# Side-chain swaps in a minibinder for a DUF3783 protein

The target is the DUF3783 domain-containing protein from Monoglobus pectinilyticus.

Target sequence: MKPIILLYNVKEEKYNRMKPVLGLMGIKVKLVDNGSLGDKVEYIAWPEEYANEKEPAVLYSNDIDFEFMLLCGLSKSDLDKVLNFMKKNKISISAKAMLTDTNRRWSFIKLIHEIDAERKAISGKNI

Starting binder: MEEELFRKLLKYQDDAFAILQYFLVSEDPSEEEFRELMRRARKNPSLREVYKILERIYKRRFR

Backbone model:
């Protein structure tokens, strides 16, 4: 699978800075809009490979308050390059996660809610 | 491998959750290997917040 980074609720200026540079590294960058939140994460990442996984379009409202970045299919070397690029260029995205064999089959909306819950549990703050 | 992981965790502490998820997927450590990572992280004051993440992951994966 081609490495890809999925961005949700991320300011457009960060996307515009990341896409061309990471593209030169062979890493695709894609914005996830609210019309895609009901789709399986693996379909959003690789729609040609998972075309039969397409779910009916359902418009969800954004109900999270953080920027989110999902790293899909990155090699160890790719991960290092992305993190170093972001640090060097002071591009901060507060929530990052990796695509896994479990979460790739979730809807994107389920994923971001699970990440929100995990972040709150780690911080020791219950909402 | 363990040294490289800790170097990344020290350098990119705000990204510890993603780095550790990558580690779990790519290395698939045994429970004993993970406990050793936790013991080492506990001894390093600079990894205090990372240790909390390790502890959470351990409970989800091995409990």
């Amino acid at each position: 699978m081609k490495p890809i980074i999925l961005l949700y609720n991320v300011k457009e200026e960060k996307y515009n800075r990341m896409k061309p540079v990471l593209g030169l590294m062979g890493i695709k960058v894609k914005l996830v809009d609210n019309g895609s939140l009901g789709d399986k994460v693996e379909y959003i990442a690789w729609p040609e490979e998972y075309a039969n996984e397409k779910e009916p379009a359902v418009l969800y409202s954004n109900d999270i308050d953080f920027e989110f970045m999902l790293l899909c299919g990155l090699s160890k070397s790719d991960l290092d390059k992305v993190l170093n690029f972001m640090k060097k260029n002071k591009i901060s995205i507060s929530a990052k996660a990796m695509l896994t064999d479990t979460n790739r089959r979730w809807s994107f909306i389920k994923l971001i809610h699970e990440i929100d819950a995990e972040r709150k549990a780690i911080s020791g703050k219950n909402i | 491998m363990e040294e490289e992981l800790f170097r990344k965790l020290l350098k990119y502490q705000d990204d510890a959750f993603a780095i550790l998820q990558y580690f779990l997927v790519s290395e698939d450590p045994s429970e004993e290997e993970f406990r050793e990572l936790m013991r080492r992280a506990r001894k390093n004051p600079s990894l205090r917040e990372v240790y909390k993440i390790l502890e959470r992951i351990y409970k989800r994966r091995f409990r």

Every structure and outcome here is a computed prediction, and nothing has been measured.

## Variant 1: D15S

The binder's Asp15, in the loop before helix 2, rests against the target's Leu83 and forms a salt bridge with its Lys96. Adding D15S should make binding weaker. The variant cannot be placed reliably on the target, perhaps because the starting interface depends on that charge pair.

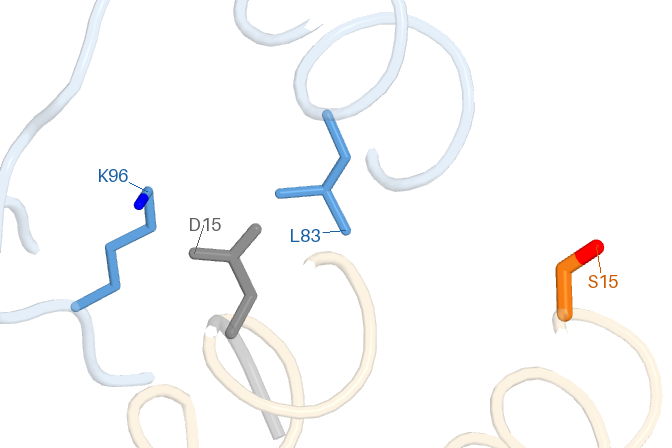
D15S overlaid on the earlier pose, with the old side chain gray, the new one orange, and target Leu83 and Lys96 blue. The close-ups each come from a single predicted structure, whose polar contacts are dashed; the text counts only contacts that most of the models share.

## Variant 2: D15S, S26I and I53T

The same loop swap now comes with changes to Ser26, which has no steady target contact, and Ile53 in helix 4, which touches target Ile122. Predicted affinity goes down. No dependable pose emerges. Threonine may suit the greasy Ile122 less well, but D15S alone already carries a cost.

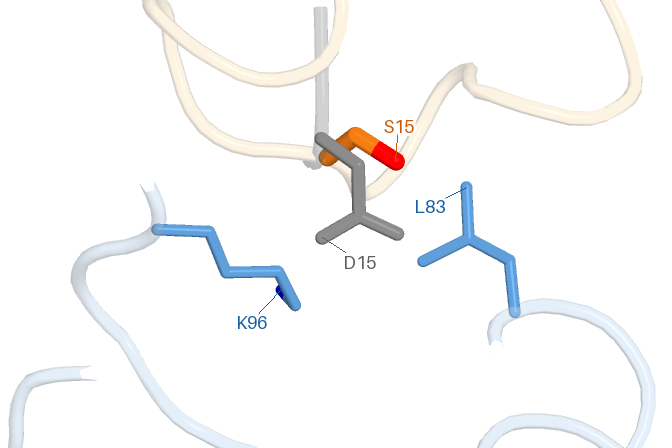
D15S beside target Leu83 and Lys96.

## Variant 3: K8I, K11E and S46E

In binder helix 1, Lys8 pairs with target Asp80, and Lys11 makes a backbone hydrogen bond to target Lys87. Ser46, in a binder loop, has no steady partner. After these swaps, the modelled affinity is lower. The placement is uncertain, though trading two positive charges for a negative one near Asp80 is a plausible problem.

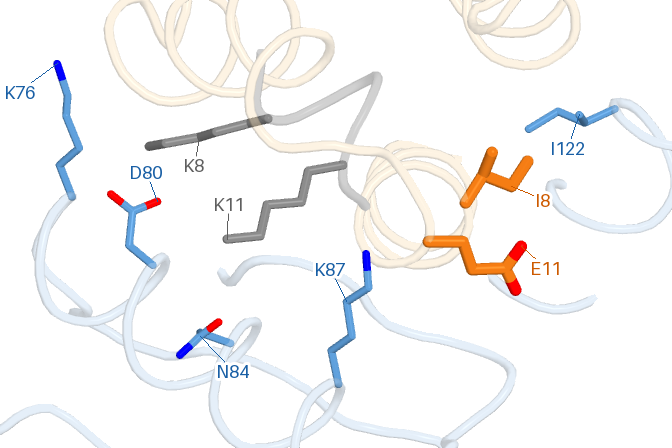
K8I and K11E overlaid on the earlier pose, with target Lys76, Asp80, Asn84 and Lys87.

## Variant 4: E27A

Glu27, at the end of binder helix 2, forms a salt bridge with target Lys76. Trimming it to alanine should weaken binding. The new contacts cannot be read with confidence, but a methyl group cannot pair with lysine, which is the likely cost.

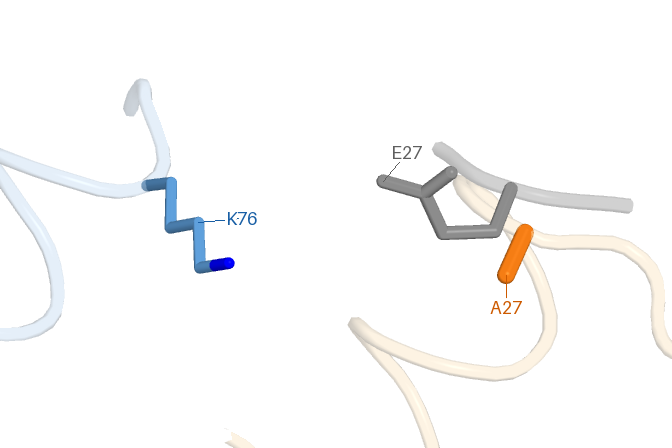
E27A beside target Lys76.

## Variant 5: R56M

Arg56 in binder helix 4 lies against target Glu118 and Ile122, pairing its charge with the glutamate. Predicted affinity for R56M drops. There is no trustworthy pose, but methionine probably falls short because it offers Glu118 neither a charge nor a hydrogen bond.

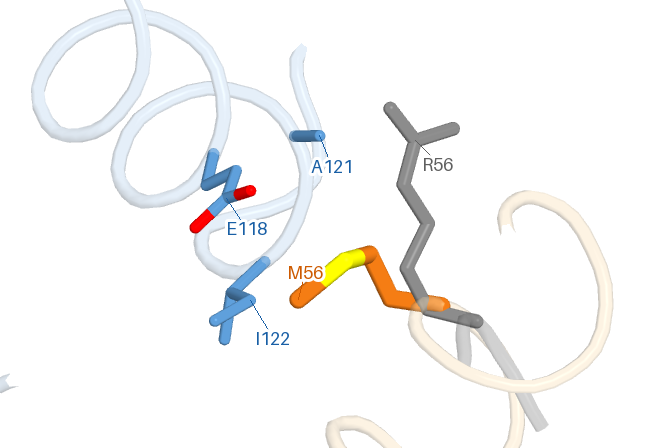
R56M with target Glu118, Ala121 and Ile122.

## Variant 6: K11M

This swap changes only the binder's Lys11, whose backbone bonds to target Lys87. After K11M, the computed affinity is lower, and the pose is unresolved. Methionine could make the same backbone bond, so that contact does not explain the result. The lost positive charge may matter instead.

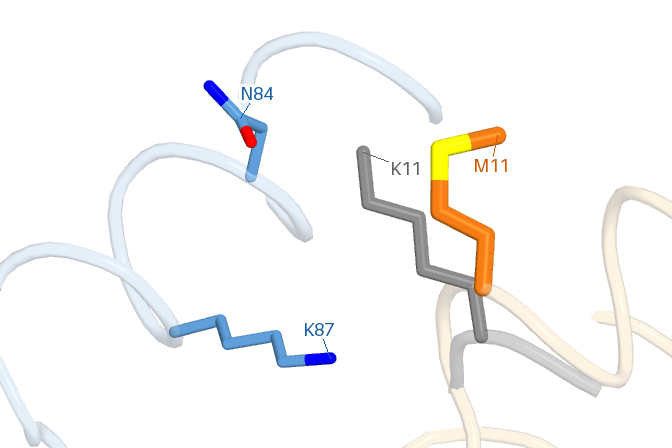
K11M overlaid on the earlier pose, near target Asn84 and Lys87.

## Variant 7: F17Y, V25E and R56Y

In binder helix 2, Phe17 touches target Glu118 and Val25 touches target Thr100. The binder's Arg56 meets target Glu118 and Ile122. Adding all three swaps should make binding tighter, and this variant becomes the running best.

Tyr17 hydrogen-bonds to Glu118 and touches target Ala97, Glu25 leans on target Met98, and Tyr56 covers target Glu118, Ala121 and Ile122. The tyrosines may share arginine's old job, one supplying a polar partner and the other a broad packing surface, though no swap can be credited alone.

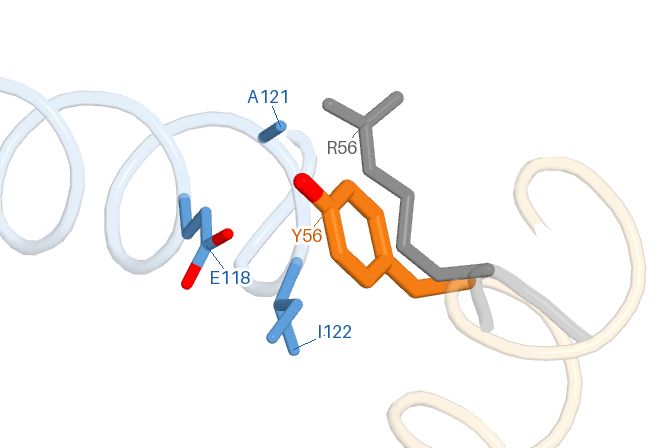
R56Y with target Glu118, Ala121 and Ile122.

## Variant 8: Y12L, Y22S and Y56D

Three binder tyrosines change. Tyr12 lies against target Leu83, Asn84 and Lys87, Tyr22 against target Leu74, Lys76, Leu79 and Met98, and Tyr56 on the helix carrying target Glu118. Predicted affinity falls sharply. No reliable pose remains, plausibly because much aromatic surface is gone and Asp56 would bring a negative charge toward Glu118.

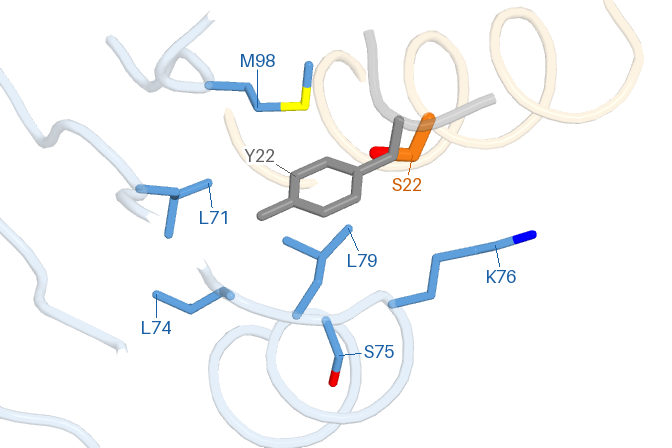
Y22S overlaid on the earlier pose, with target Leu74, Lys76, Leu79 and Met98.

## Variant 9: Y12Q and Y56N

Here the binder keeps Tyr22, while amides replace Tyr12, next to target Leu83, and Tyr56, next to target Ile122. After both swaps, the expected affinity is far lower. The binder again lacks a clear position, suggesting that smaller polar groups cannot stand in for at least one of these rings.

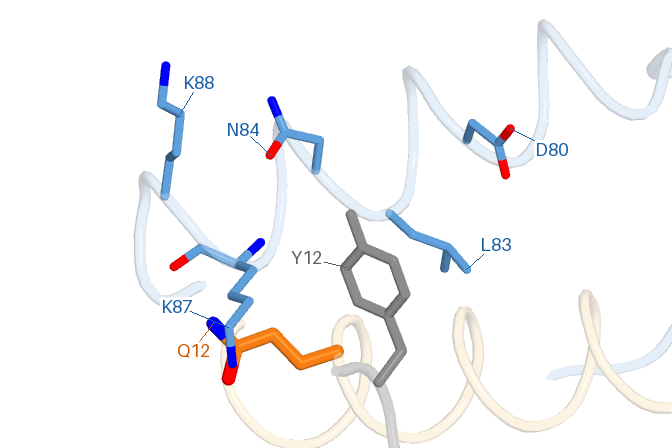
Y12Q overlaid on the earlier pose, with target Asp80, Leu83, Asn84 and Lys87.

## Variant 10: K8F and S26N

The binder's Lys8 forms a salt bridge with target Asp80, while its Ser26 only grazes target Lys76. Adding K8F and S26N should make binding much tighter, and both swaps join the running best.

Phe8 settles against target Lys76, Leu79 and Asp80, whereas Asn26 has no steady contact. Two salt bridges also appear, from binder Glu4 to Lys76 and from binder Lys11 to Asp80. The ring may add hydrophobic packing while a neighbor takes over the charge pairing, although the two swaps are not tested separately.

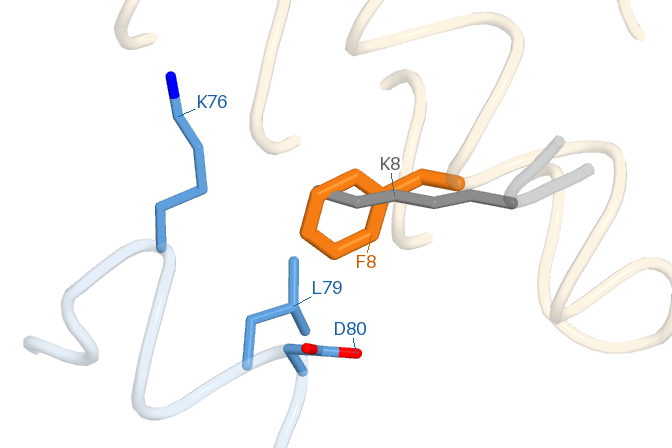
K8F with target Lys76, Leu79 and Asp80.

## Variant 11: K11E

The binder's Lys11 now pairs with target Asp80 as well as bonding through its backbone to target Lys87. Predicted affinity for K11E goes down steeply. Glu11 keeps the backbone bond and gains a salt bridge with Lys87, but the one with Asp80 is lost. Pairing with the aspartate appears to be worth more, consistent with this position's earlier preference for lysine.

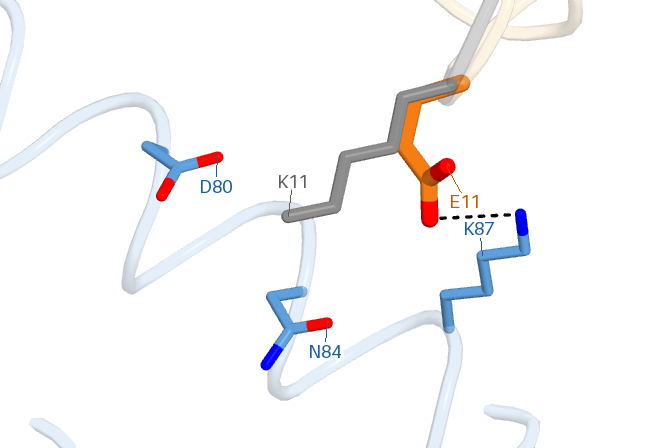
K11E with target Asp80, Asn84 and Lys87.

## Variant 12: D15S

D15S returns on the current running best, where Asp15 still touches target Leu83 and pairs with target Lys96. After the swap, the predicted affinity is higher, and Ser15 is carried forward.

Serine touches both residues and hydrogen-bonds to Lys96, while the binder's neighboring Asp14 gains a salt bridge and a backbone hydrogen bond to that lysine. The same swap hurt the starting design. Perhaps the loop can afford this handover only once the rest of the interface is better anchored.

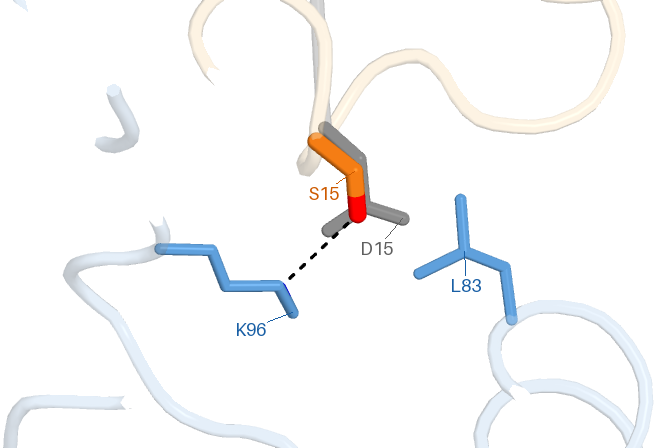
D15S with target Leu83 and Lys96.

## Variant 13: F8M, Y22F and D28K

The binder's Phe8 touches target Lys76, Leu79 and Asp80. Its Tyr22 sits among target Ser75, Lys76, Leu79 and Met98 and hydrogen-bonds to the Lys76 backbone, while its loop residue Asp28 has no steady contact. Adding these swaps should leave binding about the same, so the running best stands.

Met8 retains Leu79 and Asp80, Phe22 keeps its packing without the hydrogen bond, and Lys28 finds no partner. Binder Lys11 also loses its salt bridge. Hydrophobic bulk may be enough at positions 8 and 22, or gains and losses may cancel.

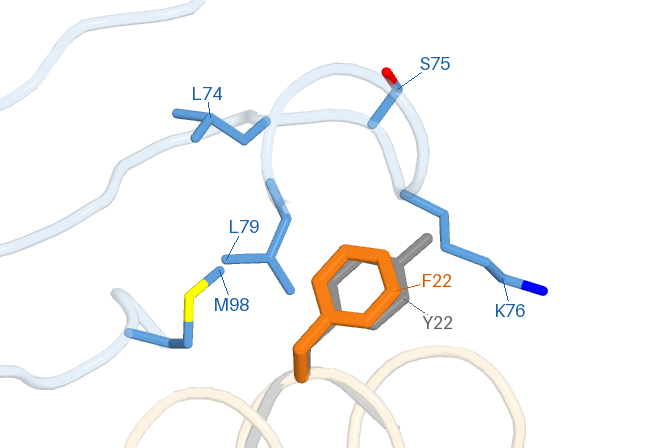
Y22F with target Ser75, Lys76, Leu79 and Met98.

## Variant 14: Y22F, N26I and R60K

The binder's Tyr22 again loses the hydroxyl it offers to the target backbone. Also changed are its Asn26, which lacks a steady contact, and Arg60, which brushes target Glu118. Predicted affinity goes down.

Phe22 keeps its packing, Ile26 just reaches target Lys76, and Lys60 forms a salt bridge with Glu118. Binder Asp14 loses its backbone bond to target Lys96. The missing hydrogen bonds may outweigh the new charge pair.

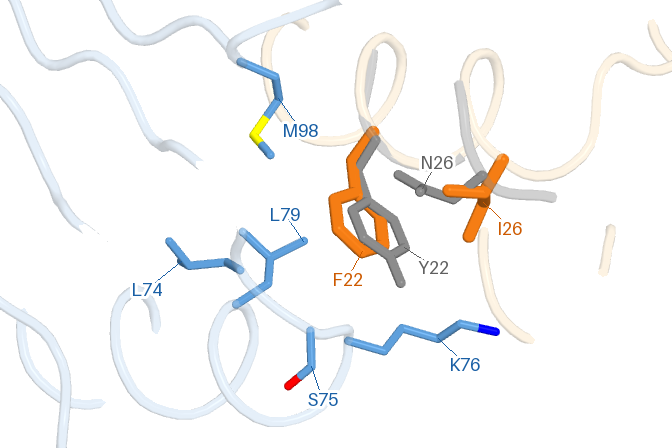
Y22F and N26I with target Ser75, Lys76, Leu79 and Met98.

## Variant 15: D14E, F23H and E25K

The binder's Asp14 holds target Lys96 and touches Asn126, and its Phe23 rests on target Lys76. Its Glu25 touches target Thr100 and bonds to the backbone of target Asp101, despite their like charges. After the three swaps, the modelled affinity is much lower.

The binder shifts, Glu14 bonds to target Ser92 instead, and neither His23 nor Lys25 keeps a steady contact. Losing several footholds together probably explains the drop. Lysine looks like a natural partner for Asp101, yet no such pair forms.

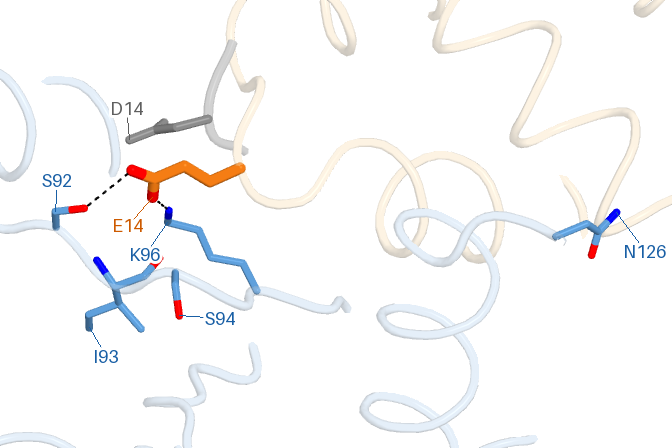
D14E with target Ser92, Lys96 and Asn126.

## Variant 16: Y22F and N26I

With Arg60 left in place, this variant changes only the binder's Tyr22, bonded to the target's Lys76 backbone, and its unpartnered Asn26. Adding the pair should make binding much weaker.

Phe22 packs without the hydrogen bond, and Ile26 has no steady contact. Nearby, binder Glu25 loses target Thr100 and binder Glu27 loses its salt bridge with Lys76. Since variant 13 tolerates Y22F, isoleucine or the combination may disturb this end of helix 2. Comparison with variant 14 suggests that R60K softens the loss.

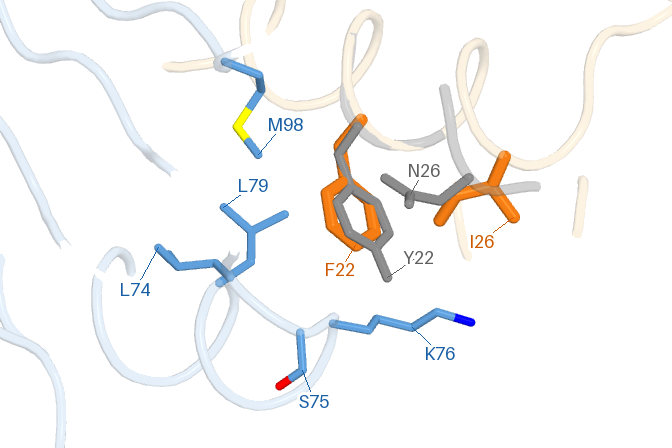
Y22F and N26I near target Leu74, Lys76, Leu79 and Met98.

## Variant 17: A18E and Y56Q

Ala18 in binder helix 2 tucks against target Lys96 and Ala97. Binder Tyr56 hydrogen-bonds to target Glu118 and lies on Ile122. Predicted affinity for this variant falls a long way.

Glu18 touches Lys96 without forming a salt bridge, binder Asp14 loses both its bonds to that lysine, and Gln56 scarcely reaches Ile122. Crowding at position 18 and lost packing at 56 could both contribute.

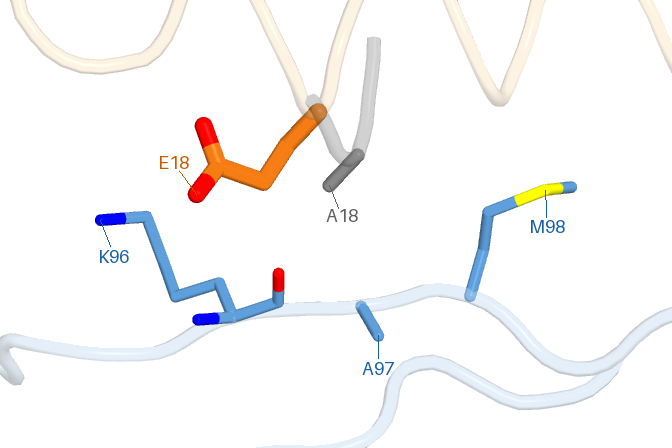
A18E with target Lys96, Ala97 and Met98.

## Variant 18: I19Y

Ile19 in binder helix 2 makes a hydrophobic contact with target Leu83. After I19Y, the computed affinity is far lower. Tyr19 meets target Leu79 instead, and the binder's Phe8, Tyr12 and Tyr17 each lose a contact. The ring is probably too large for this spot and unsettles the surrounding packing.

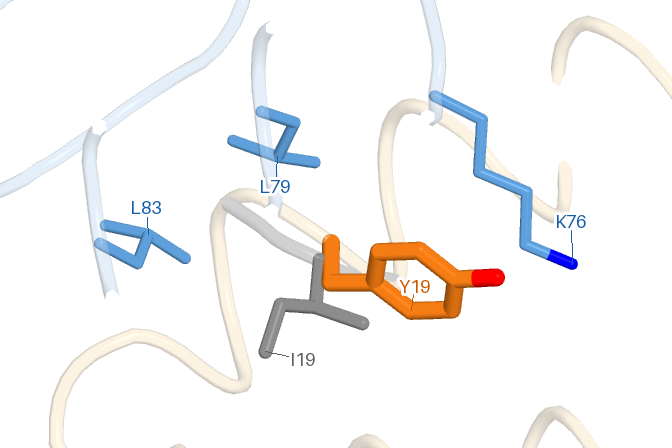
I19Y with target Lys76, Leu79 and Leu83.

## Variant 19: S15K, Q21F and R60K

The binder's Ser15 bonds to target Lys96, and its Arg60 grazes target Glu118. Its Gln21 lies along the target strand at Ala97 and Met98, hydrogen-bonding to the Met98 backbone. Adding these swaps should weaken binding greatly. No convincing pose is found, but Lys15 might repel Lys96, and a phenylalanine side chain cannot make glutamine's hydrogen bond.

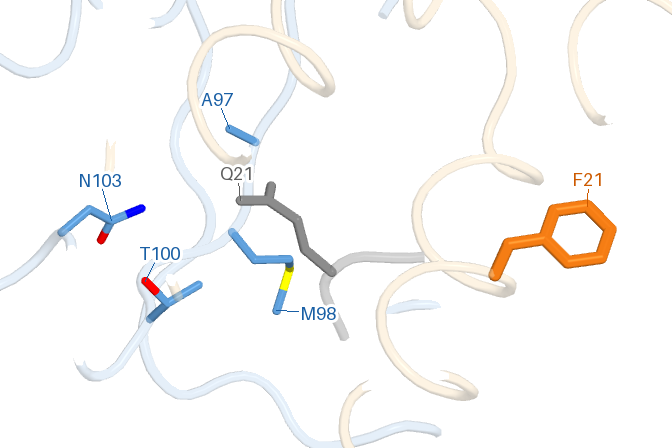
Q21F overlaid on the earlier pose, with target Ala97, Met98, Thr100 and Asn103.

## The design with K8F, D15S, F17Y, V25E, S26N and R56Y

The overall best is variant 12, which includes the swaps from variants 7 and 10 and is predicted to bind much more tightly than the start.

Final binder: MEEELFRFLLKYQDSAYAILQYFLENEDPSEEEFRELMRRARKNPSLREVYKILEYIYKRRFR

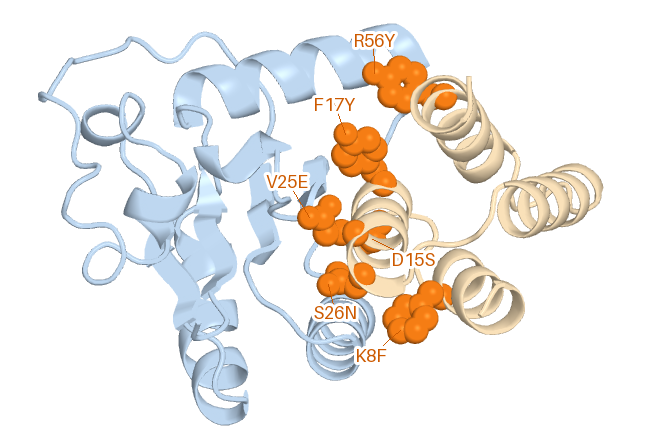
The final complex, with the target pale blue, the binder pale orange, and side chains that differ from the start as orange spheres.

## What this target wants from a binder

Along the target helix from Lys76 to Lys87, the predictions favor hydrophobic packing edged with complementary charges. The binder's Phe8, Tyr12 and Tyr22 provide broad surfaces, alongside a more compact Ile19. Its Glu4 and Glu27 pair with target Lys76, and its Lys11 with target Asp80.

At the target strand from Lys96 to Met98, they favor small or hydrogen-bonding binder residues: Asp14 and Ser15 for the lysine, Ala18 for a close fit, and Gln21 for the backbone. Serine's advantage appears only after other swaps are in place. Around target Glu118 and Ile122, they favor packing combined with hydrogen-bond donors, supplied by the binder's Tyr17 and Tyr56, with Ile53 adding hydrophobic contact.

Single swaps argue against removing the binder's charges at 11 or 27, or placing a large ring at 19. Combined swaps warn, less directly, against small polar replacements for the interface tyrosines, bulkier residues at 15, 18 or 21, and isoleucine at 26. A new salt bridge is no guarantee of better predicted binding when it comes at the expense of existing contacts.